# Changing a nanobody against a DUF5615 domain-containing protein

The target is a bacterial DUF5615 domain-containing protein: MRFIADVNIPQLLITRLIDLDHNVLDIKKHNLEISDIEIIKIAKKESRVILTRDKDYIILVQFPRYQVPIIAIRLINQTDTQYITSKVLEFIKNNKESIILNSLTVIRENAATSYQYPL

The starting nanobody, numbered sequentially along its chain, is: QVQLQESGGGLVQPGGSLRLSCAASGLTSSISIVGWFRQAPGKEREFVAMIRWRTGRTDYADSVKGRFTISRDNGKNTVYLQMDSLKPEDTAVYYCAAFTVNDEIIAGRPVSGSWGQGTQVTVSS

The predicted pose of the binder on its target:
């Protein structure tokens, strides 16, 4: 799959996704002050799934214009990069690509929920 | 419960300015974002601007960036939209809305939102 990693995504997760032959656009390497709207525009243009820890994307995708594939990481422990990486990789491994590509996915401590578009 | 009331709409010539106000009551500490949205006749409601309630950070739709400014009053639960350099394409009903992200795993929707009734903005010669 093709991803865009928001500024707060752990480098370990990005490296592991690349090692699994995914394409990852790392926002940290390009523009640290890029807005949520600009990231959505890139994701649409380049057919990328947004990886983010920012809950604002969850709100924006309630509007059809801004609906793009998103994996929103809403874990309690946001500092344990190995834990975060394992939870995201486990989700991607165990779920169909077709579901991920048409959903807002919210990864929480006890569950990951994919809300299929349209919302 | 959250209640939102917009005001400040009206008729204005192209290039003119208006300031919209959103009086909010019942805001809780769980509110994540307050924002402005608009709907023109026959079109879908679209995002205009938002302010993150805790941090004050803002974001804008491309069509209004550089012309519109969202702000809040620190002494009141009032959110403003300053609209400058208005164009005919800005004609719409403008809505204020407040949103909470639901973090509960079993909860239904990921977002809860409250909406105002809307205020009409008309940009015409």
């Amino acid at each position: 799959m093709r991803f865009i990693a928001d500024v707060n995504i752990p480098q370990l997760l990005i490296t592991r996704l690349i090692d699994l032959d995914h394409n990852v656009l790392d926002i940290k390497k390009h523009n640290l002050e890029i807005s949520d709207i600009e990231i959505i525009k890139i994701a649409k243009k380049e057919s990328r799934v947004i990886l983010t820890r920012d809950k604002d994307y969850i709100i924006l995708v309630q509007f059809p214009r801004y609906q793009v594939p998103i994996i929103a990481i809403r874990l309690i422990n946001q500092t344990d990069t190995q834990y975060i990486t394992s939870k995201v990789l486990e989700f991607i491994k165990n779920n169909k690509e077709s579901i991920i590509l048409n959903s807002l996915t919210v990864i929480r401590e006890n569950a990951a929920t994919s809300y299929q578009y349209p919302l | 419960q959250v209640q939102l009331q917009e005001s400040g709409g009206g008729l204005v010539q192209p290039g003119g300015s208006l300031r919209l106000s959103c009086a909010a009551s019942g805001l809780t500490s769980s509110i994540s974002i307050v924002g402005w949205f608009r709907q023109a006749p026959g079109k879908e409601r679209e995002f205009v601007a938002m302010i993150r309630w805790r941090t004050g950070r803002t974001d804008y739709a491309d069509s209004v960036k550089g012309r519109f400014t969202i702000s809040r009053d620190n002494g009141k639960n009032t959110v403003y939209l300053q609209m400058d350099s208005l164009k005919p394409e800005d004609t719409a009903v403008y809505y204020c809305a407040a949103f909470t992200v639901n973090d509960e795993i079993i909860a239904g929707r990921p977002v809860s939102g409250s909406w105002g009734q809307g205020t009409q903005v008309t940009v015409s010669s």

All structures and binding outcomes here come from computation, and none has been tested by experiment.

## Design 1

Q: What does P110R do in the binder's CDR3?

A: It is predicted to bind worse than the baseline, which is the starting design. Pro110 rests against target Ile58, Leu104 and Tyr115, a largely nonpolar patch where a helix meets strands. Arginine finds no lasting partner, and binder Val101 loses target Ile58 and Ile59. A long, charged side chain probably suits this patch poorly, and the change is dropped.

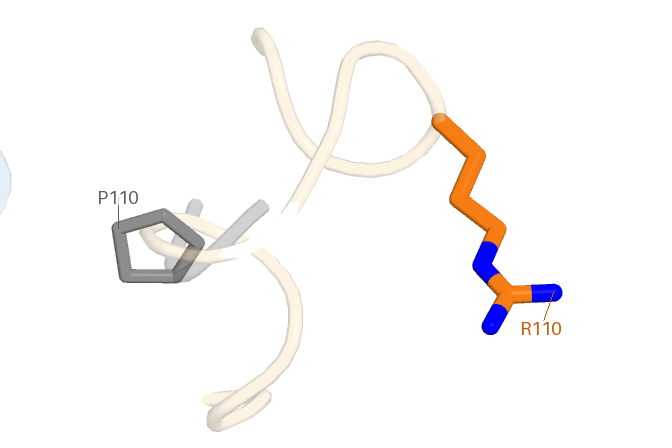
P110R with the old binder overlaid on the new pose, old side chain gray and new orange; target residues, blue in these close-ups, are too distant to appear. These views use one predicted model apiece and draw its polar contacts as dashes; some don't hold up in repeat predictions, and the text doesn't count them.

## Design 2

Q: How does R52F + P110L, spanning CDR2 and CDR3, compare?

A: It ranks about level with the baseline and is not kept. Binder Arg52 forms salt bridges with target Asp36, Asp54 and Asp56, whereas phenylalanine lies against Asp36, Ile37, Asp56 and Leu60. Leu110 keeps target Ile58 and Tyr115 and swaps Leu104 for Val106. The pose shifts, and the new packing may roughly offset the lost charge pairs.

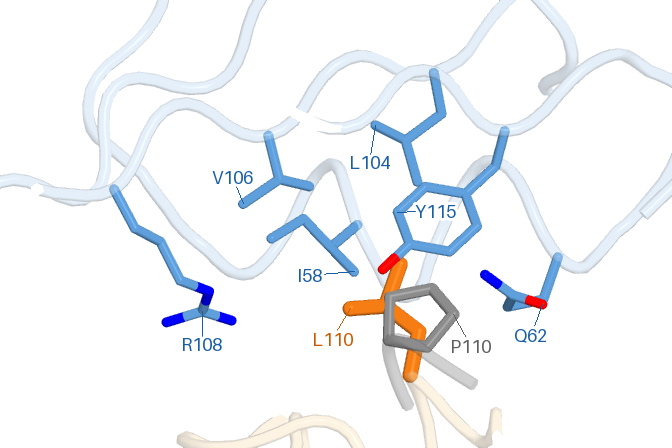
P110L beside target Ile58, Leu104, Val106 and Tyr115.

## Design 3

Q: What follows from D59M + P110F, also in CDR2 and CDR3?

A: Predicted binding is weaker, so the baseline stands. Binder Asp59 hydrogen-bonds to the backbone of target Asp36, despite their like charges; methionine instead touches Asp36, Ile37, Asp56 and Leu60. The pose moves, and Phe110 meets target Gln62 in place of the nonpolar patch. The ring may be too bulky there, but either change could be responsible.

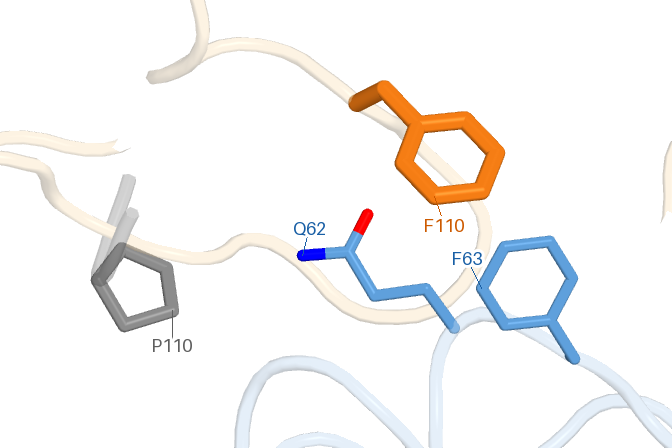
P110F near target Gln62 and Phe63, with the old binder overlaid on the new pose.

## Design 4

Q: How does the CDR3 pair E104L + P110L fare?

A: The pair is expected to reduce affinity and is set aside. Binder Glu104 only grazes target Arg108, and its replacement makes no stable contact. Leu110 ends up at target Gln62 and Phe63, while binder Asn102 and Asp103 lose their backbone hydrogen bonds to Arg108. CDR3 appears to have slipped off the target's strands.

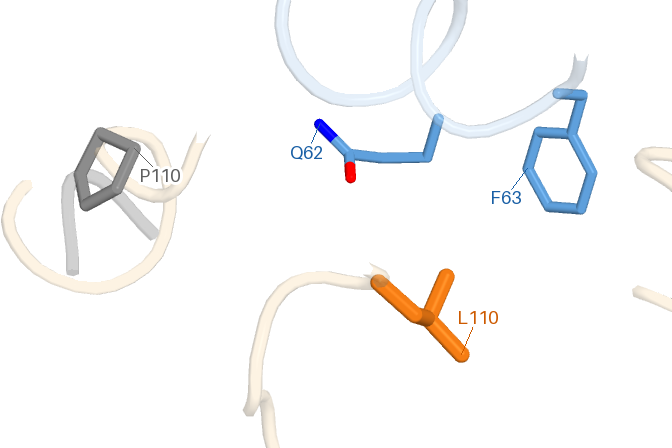
P110L near target Gln62 and Phe63, with the old binder overlaid on the new pose.

## Design 5

Q: What about P110L alone?

A: Predicted binding is essentially unchanged, and the baseline stays. Leucine covers target Ile58, Val106 and Tyr115, much the same surface as proline. This points to E104L, at least in combination with leucine at 110, as the problem in design 4. It also suggests that R52F was roughly neutral in design 2.

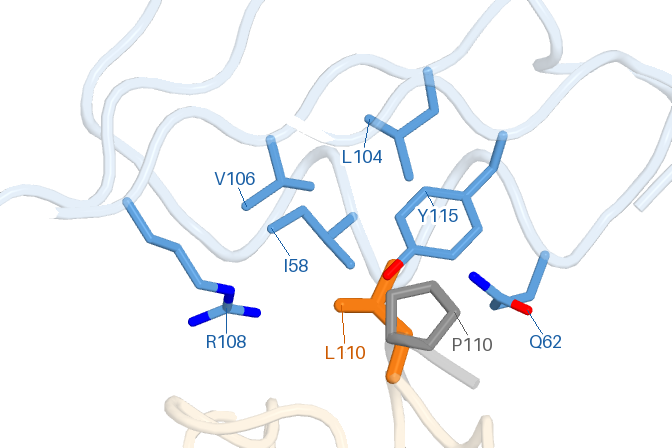
P110L beside target Ile58, Leu104, Val106 and Tyr115.

## Design 6

Q: What happens with S32R + R52F, in CDR1 and CDR2?

A: This design is predicted to bind better and becomes the baseline. Binder Ser32 touches and hydrogen-bonds to target Lys55. Arginine reaches further, forming salt bridges with target Asp54 and Asp56 while lying along Lys55 and Ile59. Phe52 again covers target Asp36, Ile37, Asp56 and Leu60.

The changes plausibly cooperate: Arg32 takes over acidic partners from Arg52, while the ring supplies nonpolar packing. S32R is never tried alone, so the credit stays with the pair.

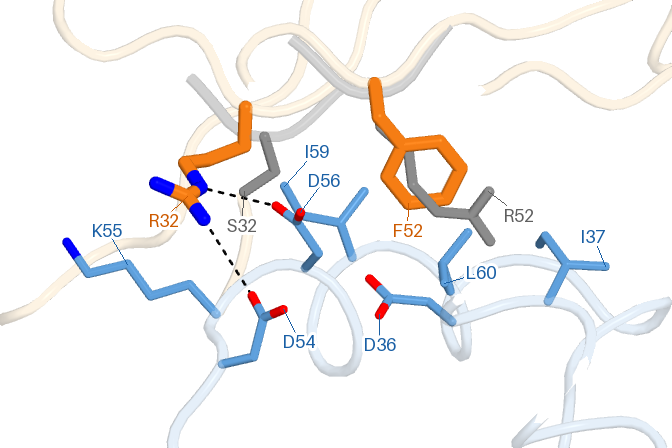
S32R + R52F among target Asp36, Ile37, Asp54, Asp56 and Leu60, with the old binder overlaid on the new pose.

## Design 7

Q: What is the effect of I33V in CDR1?

A: It ranks lower, and isoleucine stays. Binder Ile33 spans Ile59 and Leu60 on the target helix, but valine, one carbon smaller, reaches only Ile59. Binder Phe52 also loses target Ile37. A new salt bridge from binder Arg57 to target Asp36 apparently cannot make up for the looser packing.

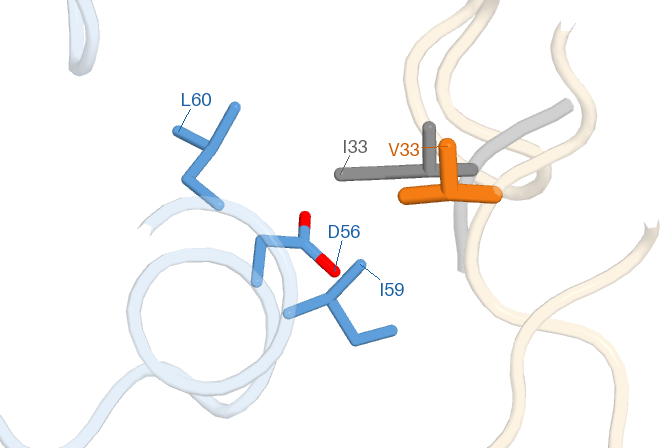
I33V beside target Asp56, Ile59 and Leu60.

## Design 8

Q: How does P110L do on the baseline carrying Arg32 and Phe52?

A: Here it is expected to enhance affinity, and it joins the baseline. Proline and leucine both touch target Ile58 and Tyr115, and the only added contact is binder Arg32 against target Asp56, so the contacts explain little. Set beside design 5, this shows that a change's predicted value can depend on the rest of the binder.

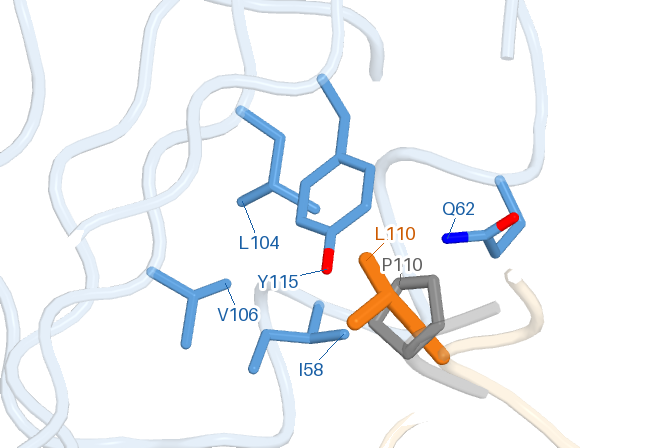
P110L beside target Ile58, Val106 and Tyr115.

## Design 9

Q: What does V34M do in CDR1?

A: The ranking holds about steady, and the change is not adopted. Neither valine nor methionine at binder position 34 keeps contact with the target, which probably explains why the extra length matters little.

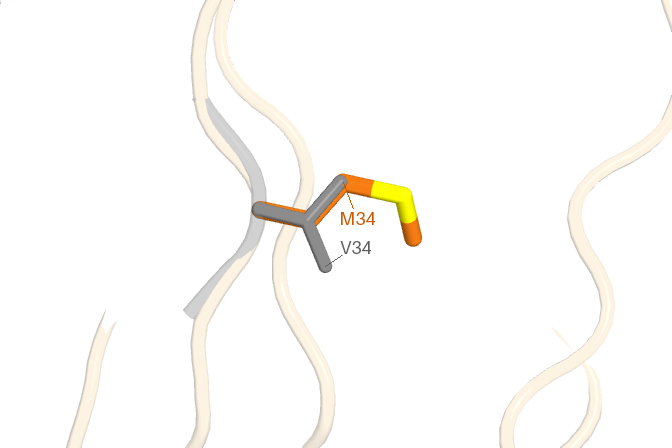
V34M, with no target residue near enough to draw.

## Design 10

Q: How does R32E + D59Y, in CDR1 and CDR2, compare?

A: Predicted binding is far weaker, and the pair is discarded. In the baseline, binder Arg32 pairs with target Asp54 and Asp56. Binder Asp59 now forms a salt bridge with target Arg65, hydrogen-bonds to Tyr66 and touches Ile37.

The variant yields no reliable pose, so its contacts are unknown. Glutamate would likely repel the target's aspartates, and tyrosine cannot supply the charge that pairs with Arg65. Either could contribute.

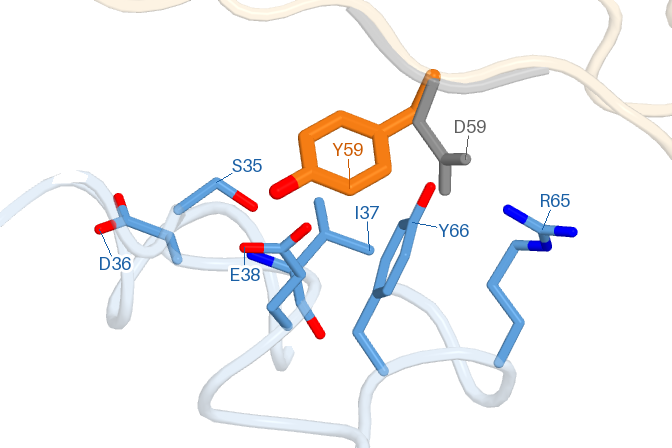
D59Y near target Ile37, Arg65 and Tyr66, with the variant overlaid on the earlier design's pose.

## Design 11

Q: What comes of F99E in CDR3?

A: It is predicted to bind much worse, so phenylalanine remains. Binder Phe99 sits against target Ile59 and Phe63, and with glutamate the complex cannot be modelled with confidence. The likely cost is losing a hydrophobic ring and placing a charge against nonpolar side chains.

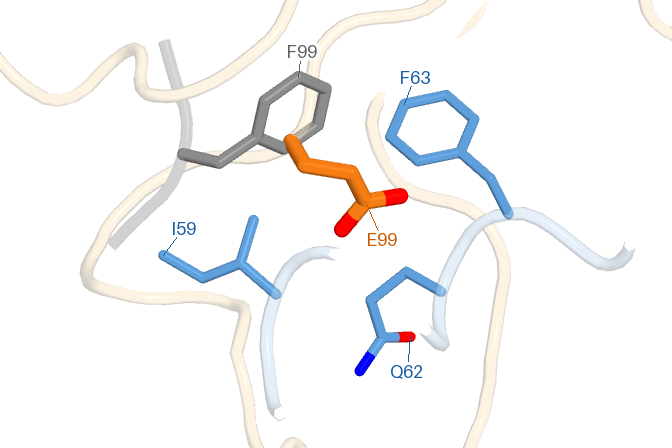
F99E beside target Ile59, Gln62 and Phe63.

## Design 12

Q: What about R32Y + D59E?

A: This pair ranks far below the baseline and is dropped. Again no trustworthy pose emerges. Tyrosine at binder position 32 cannot form arginine's salt bridges to target Asp54 and Asp56. Glutamate at binder position 59 keeps the charge but is longer, and may fit differently against target Arg65 and Tyr66. Losing Arg32 is common to designs 10 and 12, but both also alter Asp59, so the cause is unresolved.

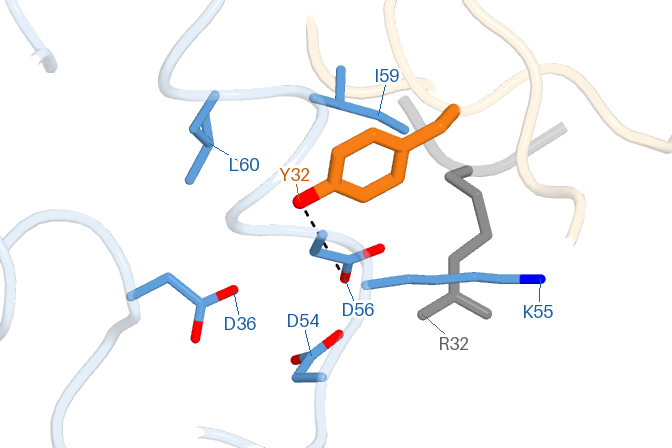
R32Y near target Asp54, Lys55, Asp56 and Ile59.

## Design 13

Q: How does T100S + V111P fare in CDR3?

A: It is expected to reduce affinity sharply and is not carried forward. Threonine and serine at binder position 100 both merely brush target Ile59. Binder Val111 nestles against Ile58, Ile59 and Gln62 on the target helix, whereas proline meets Gln62 and Phe63. The pose shifts, costing binder Arg32 its salt bridge to target Asp54 and binder Ile33 its contact with Ile59. Proline's backbone constraint may redirect the loop, though it is not tested alone.

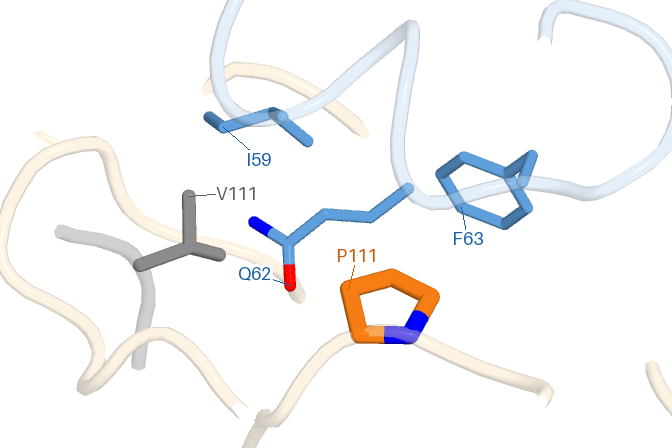
V111P near target Ile59, Gln62 and Phe63, with the old binder overlaid on the new pose.

## Design 14

Q: What does M50V + F52Y do in CDR2?

A: Predicted binding weakens, leaving the baseline in place. Binder Met50 reaches target Leu60 and Tyr66, but the shorter valine only skims Tyr66. Tyr52 keeps phenylalanine's contacts and adds a hydrogen bond to target Asp36, while binder Arg32 loses its packing against Asp56. The gap left by methionine may outweigh the new bond, although the two changes cannot be separated.

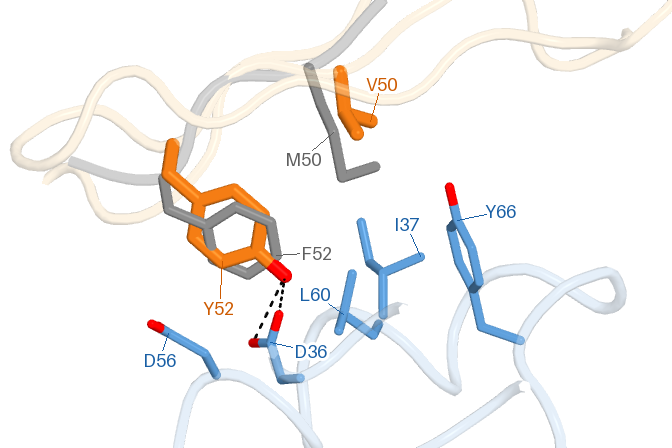
M50V + F52Y among target Asp36, Ile37, Asp56, Leu60 and Tyr66.

## Design 15

Q: How does the CDR3 pair I105P + S112T compare?

A: It ranks higher and becomes the baseline. Binder Ile105 has only glancing contact with target Arg108 and Tyr115, while proline settles against Arg108. Neither serine nor threonine at binder position 112 holds a target contact. Proline may steady the loop against the target's strand, but an indirect contribution from threonine is also possible.

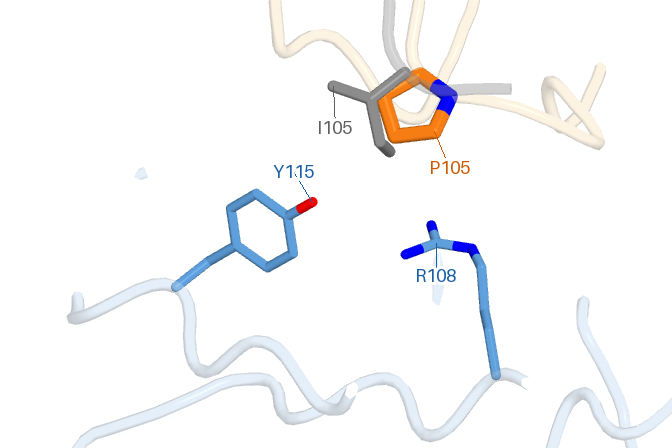
I105P beside target Arg108 and Tyr115.

## What the predictions favor

Design 15 is the best overall. It carries S32R + R52F + I105P + P110L + S112T, has a confidently modelled interface, and is predicted to bind far better than the start.

Its sequence is: QVQLQESGGGLVQPGGSLRLSCAASGLTSSIRIVGWFRQAPGKEREFVAMIFWRTGRTDYADSVKGRFTISRDNGKNTVYLQMDSLKPEDTAVYYCAAFTVNDEPIAGRLVTGSWGQGTQVTVSS

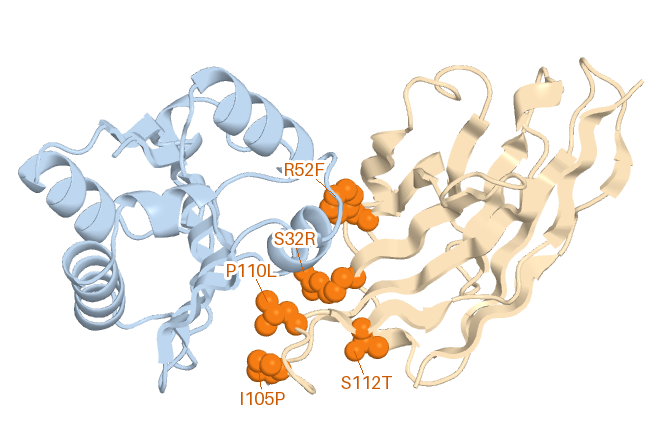
The final complex, target pale blue and binder pale orange, with side chains that differ from the start as orange spheres.

The predictions favor close nonpolar cover of target Ile58, Ile59, Leu60 and Phe63. On the binder, that means isoleucine at 33, a long side chain such as methionine at 50, phenylalanine at 52 and 99, and valine at 101 and 111. Leucine at 110 extends the cover to target Tyr115, and proline at 105 rests on target Arg108. Around this core, the favored designs match charges, with binder Arg32 facing target Asp54 and Asp56, and binder Asp59 facing target Arg65.

The predictions argue against charge at binder positions 99 and 110, and against shortening Ile33. With less certainty, since these come from paired changes, they also disfavor replacing Arg32, Asp59 or Glu104, shortening Met50, and placing phenylalanine at 110 or proline at 111.